A binder to this site on a bacterial AMMECR1 domain-containing protein has to satisfy several kinds of chemistry at once. Exposed backbone groups need hydrogen-bond partners, nonpolar patches need cover, and an arginine and a lysine bring positive charge to the same surface. Every structure described here, and every gain, loss or lack of change, is a computed estimate and not a measurement.

Target sequence: MSFHFELTTVEKDYLQELARLSILQCFDANVILPKNVSERLKQPYGVFVTLKKQGQLRGCIGHIVGDRPITEAITQMAQSAAFQDPRFPPLTREEVAEIEVGISILSPLRPCIPDEIVPGRHGLLVRSGLHSGLLLPQVAVEYGWNRETFLSQTCRKAGMGADCWRKADVEIFCFEAVIF

Starting 94-residue minibinder: EEVLVLVIRLDVPPDISEEEIEAILERTEALLEENAGESPEEFVPRYQSPDITFPVRSSDGEAELLTLADLRLREAEFDRETGILTFRFVRRRR

Structure prediction before any mutation:
């Protein structure tokens, strides 16, 4: 069944502002987080929070297990993206006004076979032992990849050979995302 | 000899400097220290990124009984062709 999770513009704006304010709250304990009035935002899906500064990646951390309301997950992942992404120094207070917040809400991951995968619709996670790699749905569209190339690139992301997705011991999962 | 417990893969620019790589390692080790009481199985699912790849689970049952405090860096490797920086952690000697 397709992932049917539609958000209004008001709900999307609320979540992006929630992320920004949760970061600011780490600098100023008097910041009050806006109250959620939507039952839809209490659903327990995986999320990623992406921070950009002047169009460039500044942090991106997510929680792929849907074990808490998305509002709670977003506040936590916003702070992780801002302060605990090891690729970047911790965000400064002055940078908070400069960041652009992107949010991805993920369907539950499900096992899939290569033939089921639709580039542009599905994101992928491939896994074998200590190797794991994940790509969001839009990546295949951005690069113009067909299904096999998308699978191969996800394998490379996991630190495995490009053909690994053909092997029986490699787990392949797919998911869909609402990205804004 | 030493059992590989946690692997962290990070997508970084291929032209990243050695100085920047050292800074990333330092911040990675600090992150593990901040979460020292957690097992890898608790930590990894909540710390995902399209540009940072962690194993979802350890390769053996012994790793399930460990916390991040038990780990030490065995090896850091950078593949400039792919832009993938890899840190490999093993159980700390007692």
């Amino acid at each position: 069944m397709s992932f049917h999770f539609e958000l209004t513009t008001v709900e999307k704006d609320y979540l992006q502002e929630l992320a920004r304010l949760s970061i600011l709250q780490c600098f100023d304990a008097n910041v009050i987080l806006p109250k959620n009035v939507s039952e839809r935002l209490k659903q327990p899906y995986g999320v990623f929070v992406t921070l950009k500064k002047q169009g460039q990646l500044r942090g991106c951390i997510g929680h792929i297990v849907g074990d808490r309301p998305i509002t709670e997950a977003i506040t936590q992942m916003a702070q992780s993206a801002a302060f605990q992404d090891p690729r970047f120094p911790p965000l400064t207070r002055e940078e908070v006004a400069e960041i652009e917040v992107g949010i991805s809400i993920l369907s539950p991951l499900r096992p899939c076979i290569p033939d089921e995968i639709v580039p542009g619709r599905h994101g992928l996670l491939v896994r074998s032992g200590l190797h794991s790699g994940l790509l969001l749905p839009q990546v295949a569209v951005e690069y113009g990849w067909n299904r096999e190339t998308f699978l191969s690139q996800t394998c490379r992301k996991a630190g495995m050979g490009a053909d690994c997705w053909r092997k029986a011991d490699v787990e392949i999962f797919c998911f869909e995302a609402v990205i804004f | 000899e030493e059992v590989l417990v946690l692997v962290i893969r990070l997508d970084v620019p291929p032209d990243i400097s050695e100085e920047e790589i050292e800074a990333i390692l330092e911040r990675t080790e600090a992150l593990l220290e901040e979460n020292a009481g957690e097992s890898p199985e608790e930590f990894v699912p909540r710390y995902q990124s399209p540009d940072i790849t962690f194993p979802v689970r350890s390769s053996d049952g012994e790793a399930e009984l460990l916390t991040l405090a038990d780990l030490r860096l065995r090896e850091a490797e950078f593949d400039r062709e792919t832009g993938i920086l890899t840190f490999r952690f093993v159980r700390r000697r007692r």

Target residues are labelled as such, and all others belong to the binder. In the starting model, the binder's loop from Y47 to D51 runs along target C60 to I64. Its first helix lies against the target loop around P86, and its first two strands meet target L130. Each mutant is made from, and compared with, the working design, which is the best so far.

L31R replaces a leucine in the first helix that rests against target Q84. It is predicted to be neutral and is not kept. The arginine hydrogen-bonds to both the backbone and side chain of target Q84, but E34 loses its own bond there, so one polar partner may simply be replacing another.

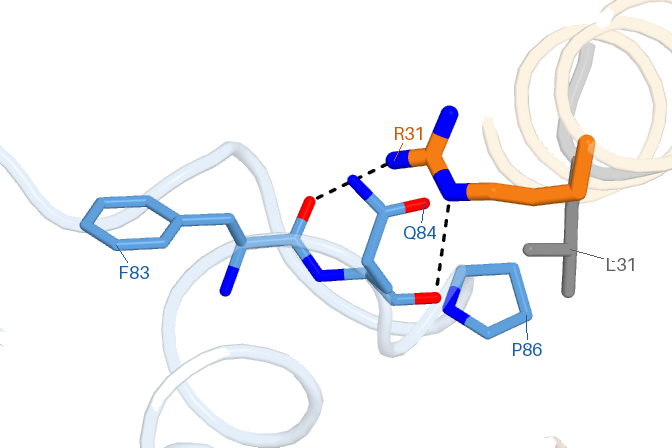
L31R beside target F83, Q84 and P86, with the old side chain gray, the new one orange and target residues blue. Dashes in these pictures mark polar contacts in a single prediction; the discussion ignores those that don't recur across predictions.

P55G removes a proline in the second strand that contacts target L130. The mutant ranks higher and becomes the working design. Glycine only grazes that leucine, while P50 exchanges contact with target C60 for target L134. Proline fits poorly in most strands, so a freer backbone may be worth more than the lost packing.

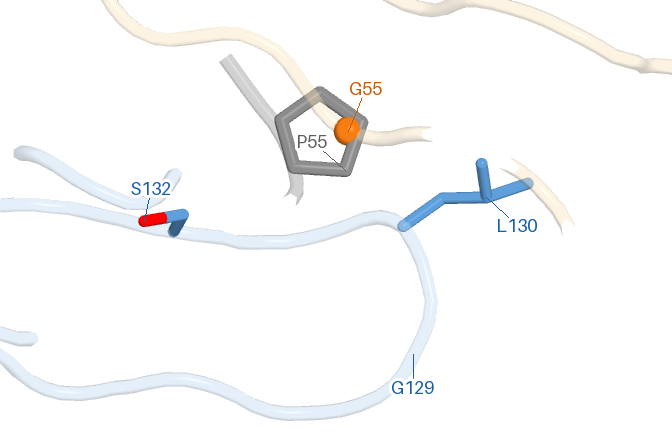
P55G near target G129, L130 and S132.

L31D/D51S/E81Q alters the leucine against target Q84, the loop aspartate paired with target R87, and a loop residue outside the interface. The combination underperforms in silico. D31 hardly reaches the glutamine, and S51 offers the arginine a hydrogen bond in place of a salt bridge. Either loss could be responsible.

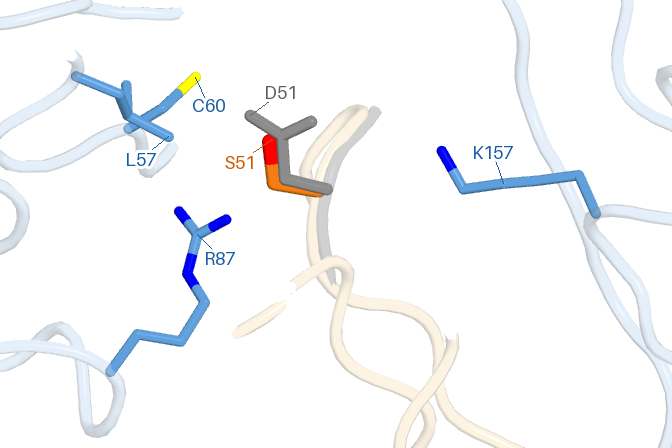
D51S among target L57, C60, R87 and K157.

In P45R/R80P, the first mutation replaces a second-helix proline whose backbone hydrogen-bonds to target H63, and the other falls at a loop position with no lasting contact. The pair is predicted to bind more tightly, and both are carried forward. R45 makes little contact itself, but Q48 now lies against target H63 and bonds to the backbone of target I64. The binding loop may be better seated, though neither mutation can be credited alone.

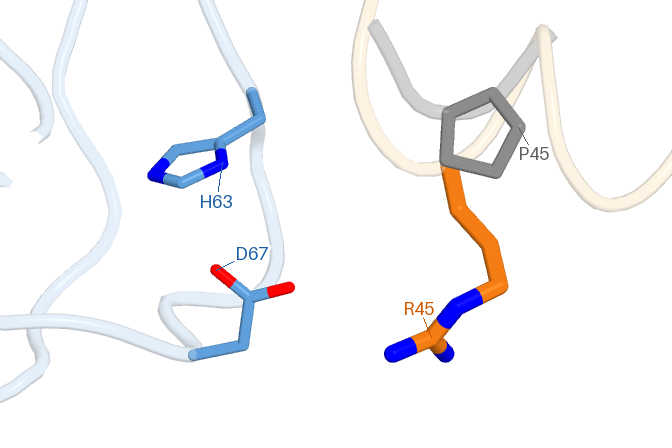
P45R near target H63 and D67.

I52Y puts an aromatic ring where a second-strand isoleucine meets target P86 and R87. This mutation is predicted to be deleterious. Tyrosine keeps both contacts and adds target I61, so the local contacts do not explain the result. Its bulk or its hydroxyl may be hard to accommodate.

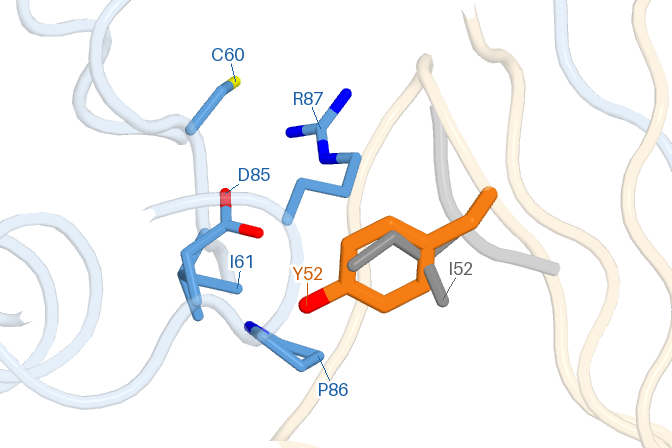
I52Y with target C60, I61, D85, P86 and R87.

N35H/G37D/A63P changes one position in the first helix and two in loops, none in sustained contact with the target. The mutant ranks about level and is set aside. H35 only brushes target Q84, and Y47 loses its contact with target I61 at no evident net cost.

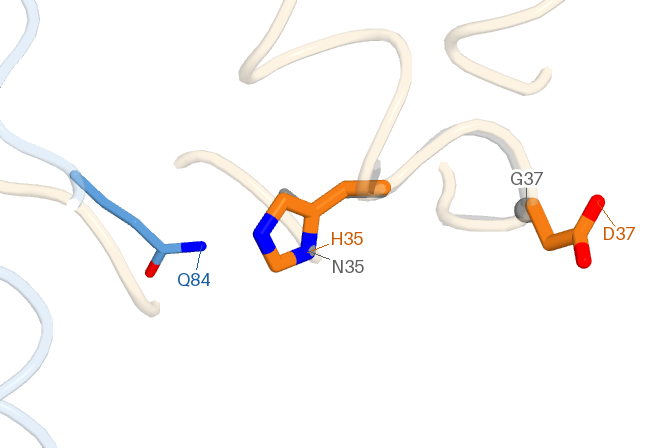
N35H and G37D, with target Q84.

R9W/P50D/F54I involves a first-strand arginine that hydrogen-bonds to target H131 and the backbone of target L130, and a second-strand phenylalanine that skims target S132. The loop proline sits against target F48, C60 and L134, with its backbone bonded to target K157. The mutant is predicted to bind far more weakly. W9 lies against the arginine's former partners without hydrogen bonds, and D50 loses the lysine bond while placing a charge among target F48, C60 and L136. Stripping water from that carboxylate is a plausible cost, although the mutations are not separated.

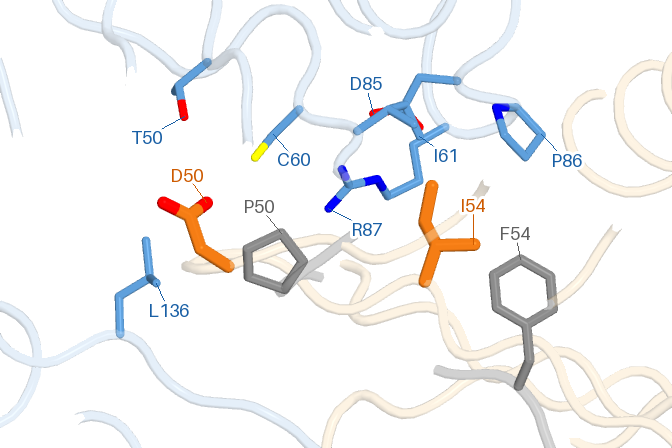
P50D and F54I, with target residues including C60, I61, R87 and L136.

I24D/R27Y/V56M changes two residues in the first helix: I24 contacts target R87, while R27 lies across target P86, F88 and P89 and bonds to the backbone of the first two. V56, in the second strand, is at the fringe of target G129 and L130. This mutant ranks far lower. Tyrosine preserves the packing but not the hydrogen bonds, D24 makes little contact, and M56 stays peripheral. The helix probably benefits from both nonpolar contact and arginine's ability to donate to several carbonyls.

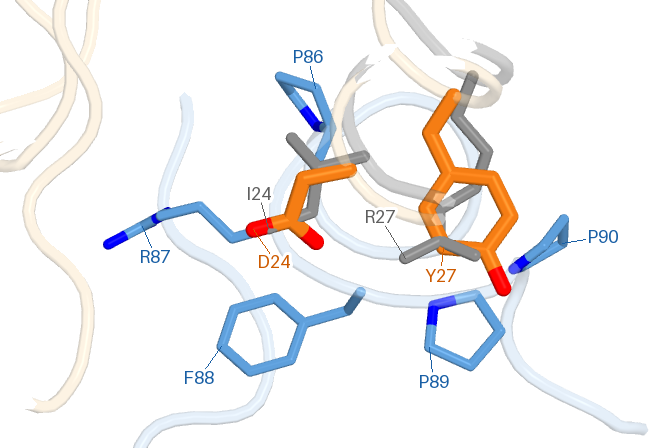
R27Y and I24D beside target P86, R87, F88, P89 and P90.

A63P alone revisits a loop alanine away from the target. The predicted effect is neutral, and the working design stands. The proline is likewise out of reach, and a new contact between P50 and target L136 brings no apparent advantage.

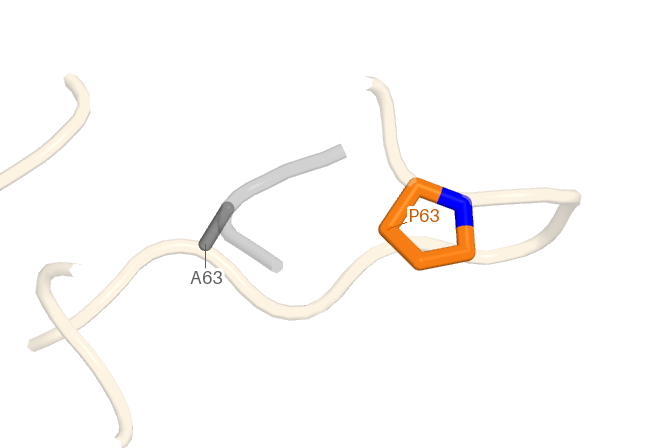
A63P, with the old binder laid onto the new pose and no target residue close enough to draw.

L31M/S49V replaces the leucine beside target Q84 and a loop serine that hydrogen-bonds to the backbone of target C60. It underperforms in silico by a wide margin. M31 shifts to target P86, and V49 contacts target F48, I61 and G62 but loses the hydrogen bond. Q48 also lets go of target H63 and I64, suggesting that a branched side chain without a hydroxyl unsettles the loop, though methionine may contribute.

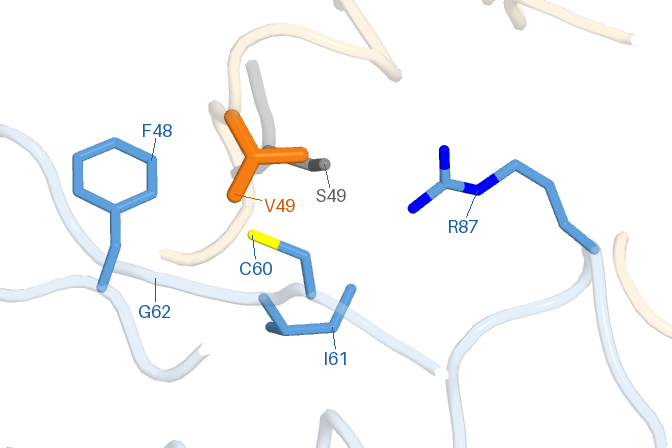
S49V among target F48, C60, I61, G62 and R87.

L31F enlarges the same helix leucine at target Q84. Weaker binding is predicted. Phenylalanine still meets the glutamine, but the E34 hydrogen bond disappears, as it does with L31R. Unlike arginine, the ring supplies no replacement, which may explain the difference.

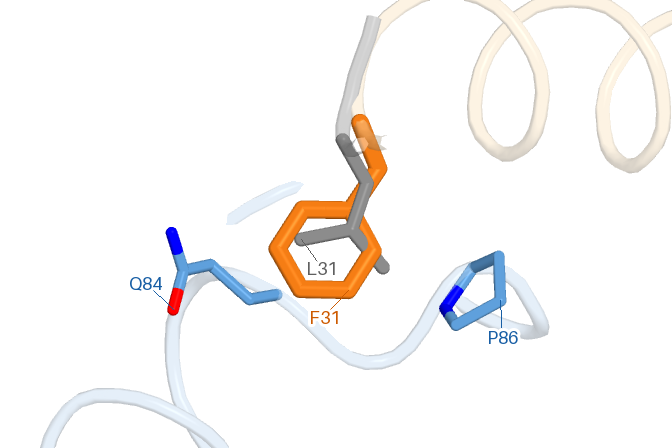
L31F beside target Q84 and P86.

V5I/L10A/R46P changes two first-strand residues, V5 at the edge of target L130 and L10 against target R87, plus a second-helix arginine in faint contact with target G62, H63 and M77. The mutant ranks lower. The new residues make much the same contacts, but Q48 again loses its hold on target H63 and I64. Proline may distort the approach to the binding loop, or the smaller alanine may weaken the binder's own packing.

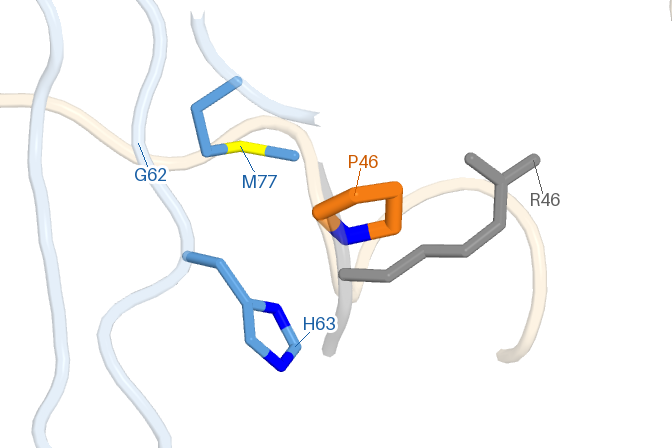
R46P near target G62, H63 and M77.

G37D/A63P/L66P alters three loop residues, none of which engages the target. It outperforms the working design in silico, and all three mutations are kept. The new residues also stay off the interface. P50 gains target L136, but that contact appears in neutral and deleterious mutants too, so it explains little. Loop stiffening by L66P is a possibility, since the other two mutations have appeared in neutral mutants, but it is not tested alone.

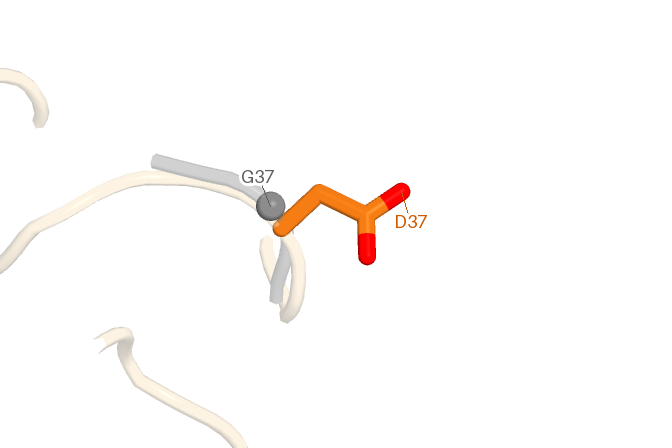
G37D, with no target residue close enough to draw.

Y47L/Q48P/D51N falls within the binding loop. Y47 contacts target Q84, Q48 engages target G62 through I64, and D51 forms salt bridges with target R87 and K157. The set is predicted to be deleterious. L47 moves to target I61, P48 keeps the backbone bond to target G62 but loses target I64, and N51 forms neither salt bridge. The lost polar interactions are the likely cost.

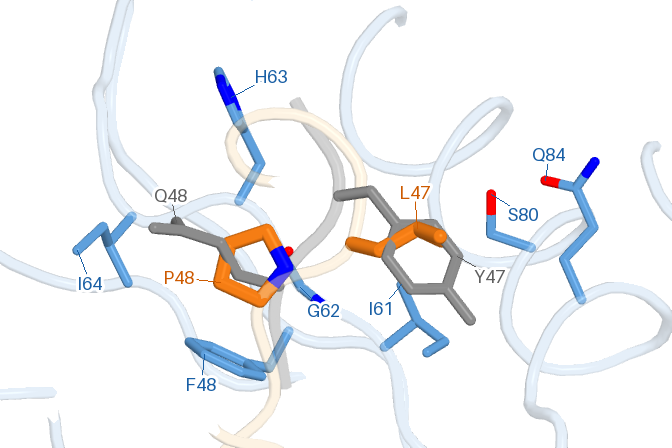
Q48P and Y47L, with target residues including I61, G62, H63, I64 and Q84.

Y47R/E77S/P80R replaces the tyrosine against target Q84 and two residues off the interface, one in the third strand and one in a loop. The ranking is essentially unchanged, and the mutant is not adopted. R47 has only glancing contacts, S77 and R80 have no steady ones, and R46 comes near the like charge of target R68. Neither the tyrosine nor P80 appears essential in this setting.

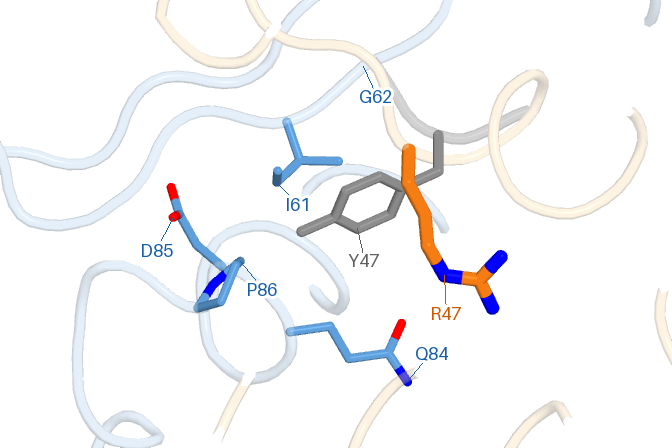
Y47R near target I61, G62, Q84, D85 and P86.

The best design overall carries G37D/P45R/P55G/A63P/L66P/R80P. It ranks far higher than the start, and its interface is predicted with confidence.

Final sequence: EEVLVLVIRLDVPPDISEEEIEAILERTEALLEENADESPEEFVRRYQSPDITFGVRSSDGEPELPTLADLRLREAEFDPETGILTFRFVRRRR

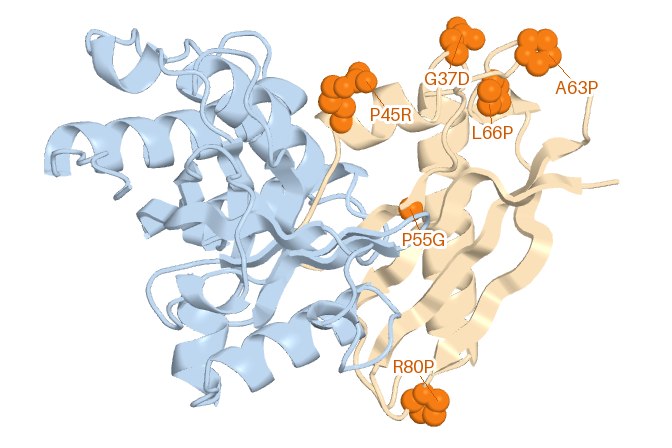
The final complex, with the target pale blue, the binder pale orange and side chains that differ from the start as orange spheres.

The predictions favor a binder whose central loop matches the target group by group: glutamine at 48 and a small hydroxyl at 49 for exposed target backbone, proline at 50 for the nonpolar patch around target F48, and a carboxylate at 51 for target R87 and K157. On the flanks they favor arginines at 9 and 27 as donors to target backbone, and aliphatic side chains at 24 and 52 against the target loop containing R87. Position 31 accepts leucine or arginine. Many of these preferences are inferred from combined mutations.

The models disfavor aromatic rings at 31 and 52, as well as combinations that trade hydrogen bonds for packing or remove the charge at 51. Every predicted gain adds or removes proline at the edge of the interface or beyond it, which suggests tuning the supporting backbone while leaving the central polar contacts intact.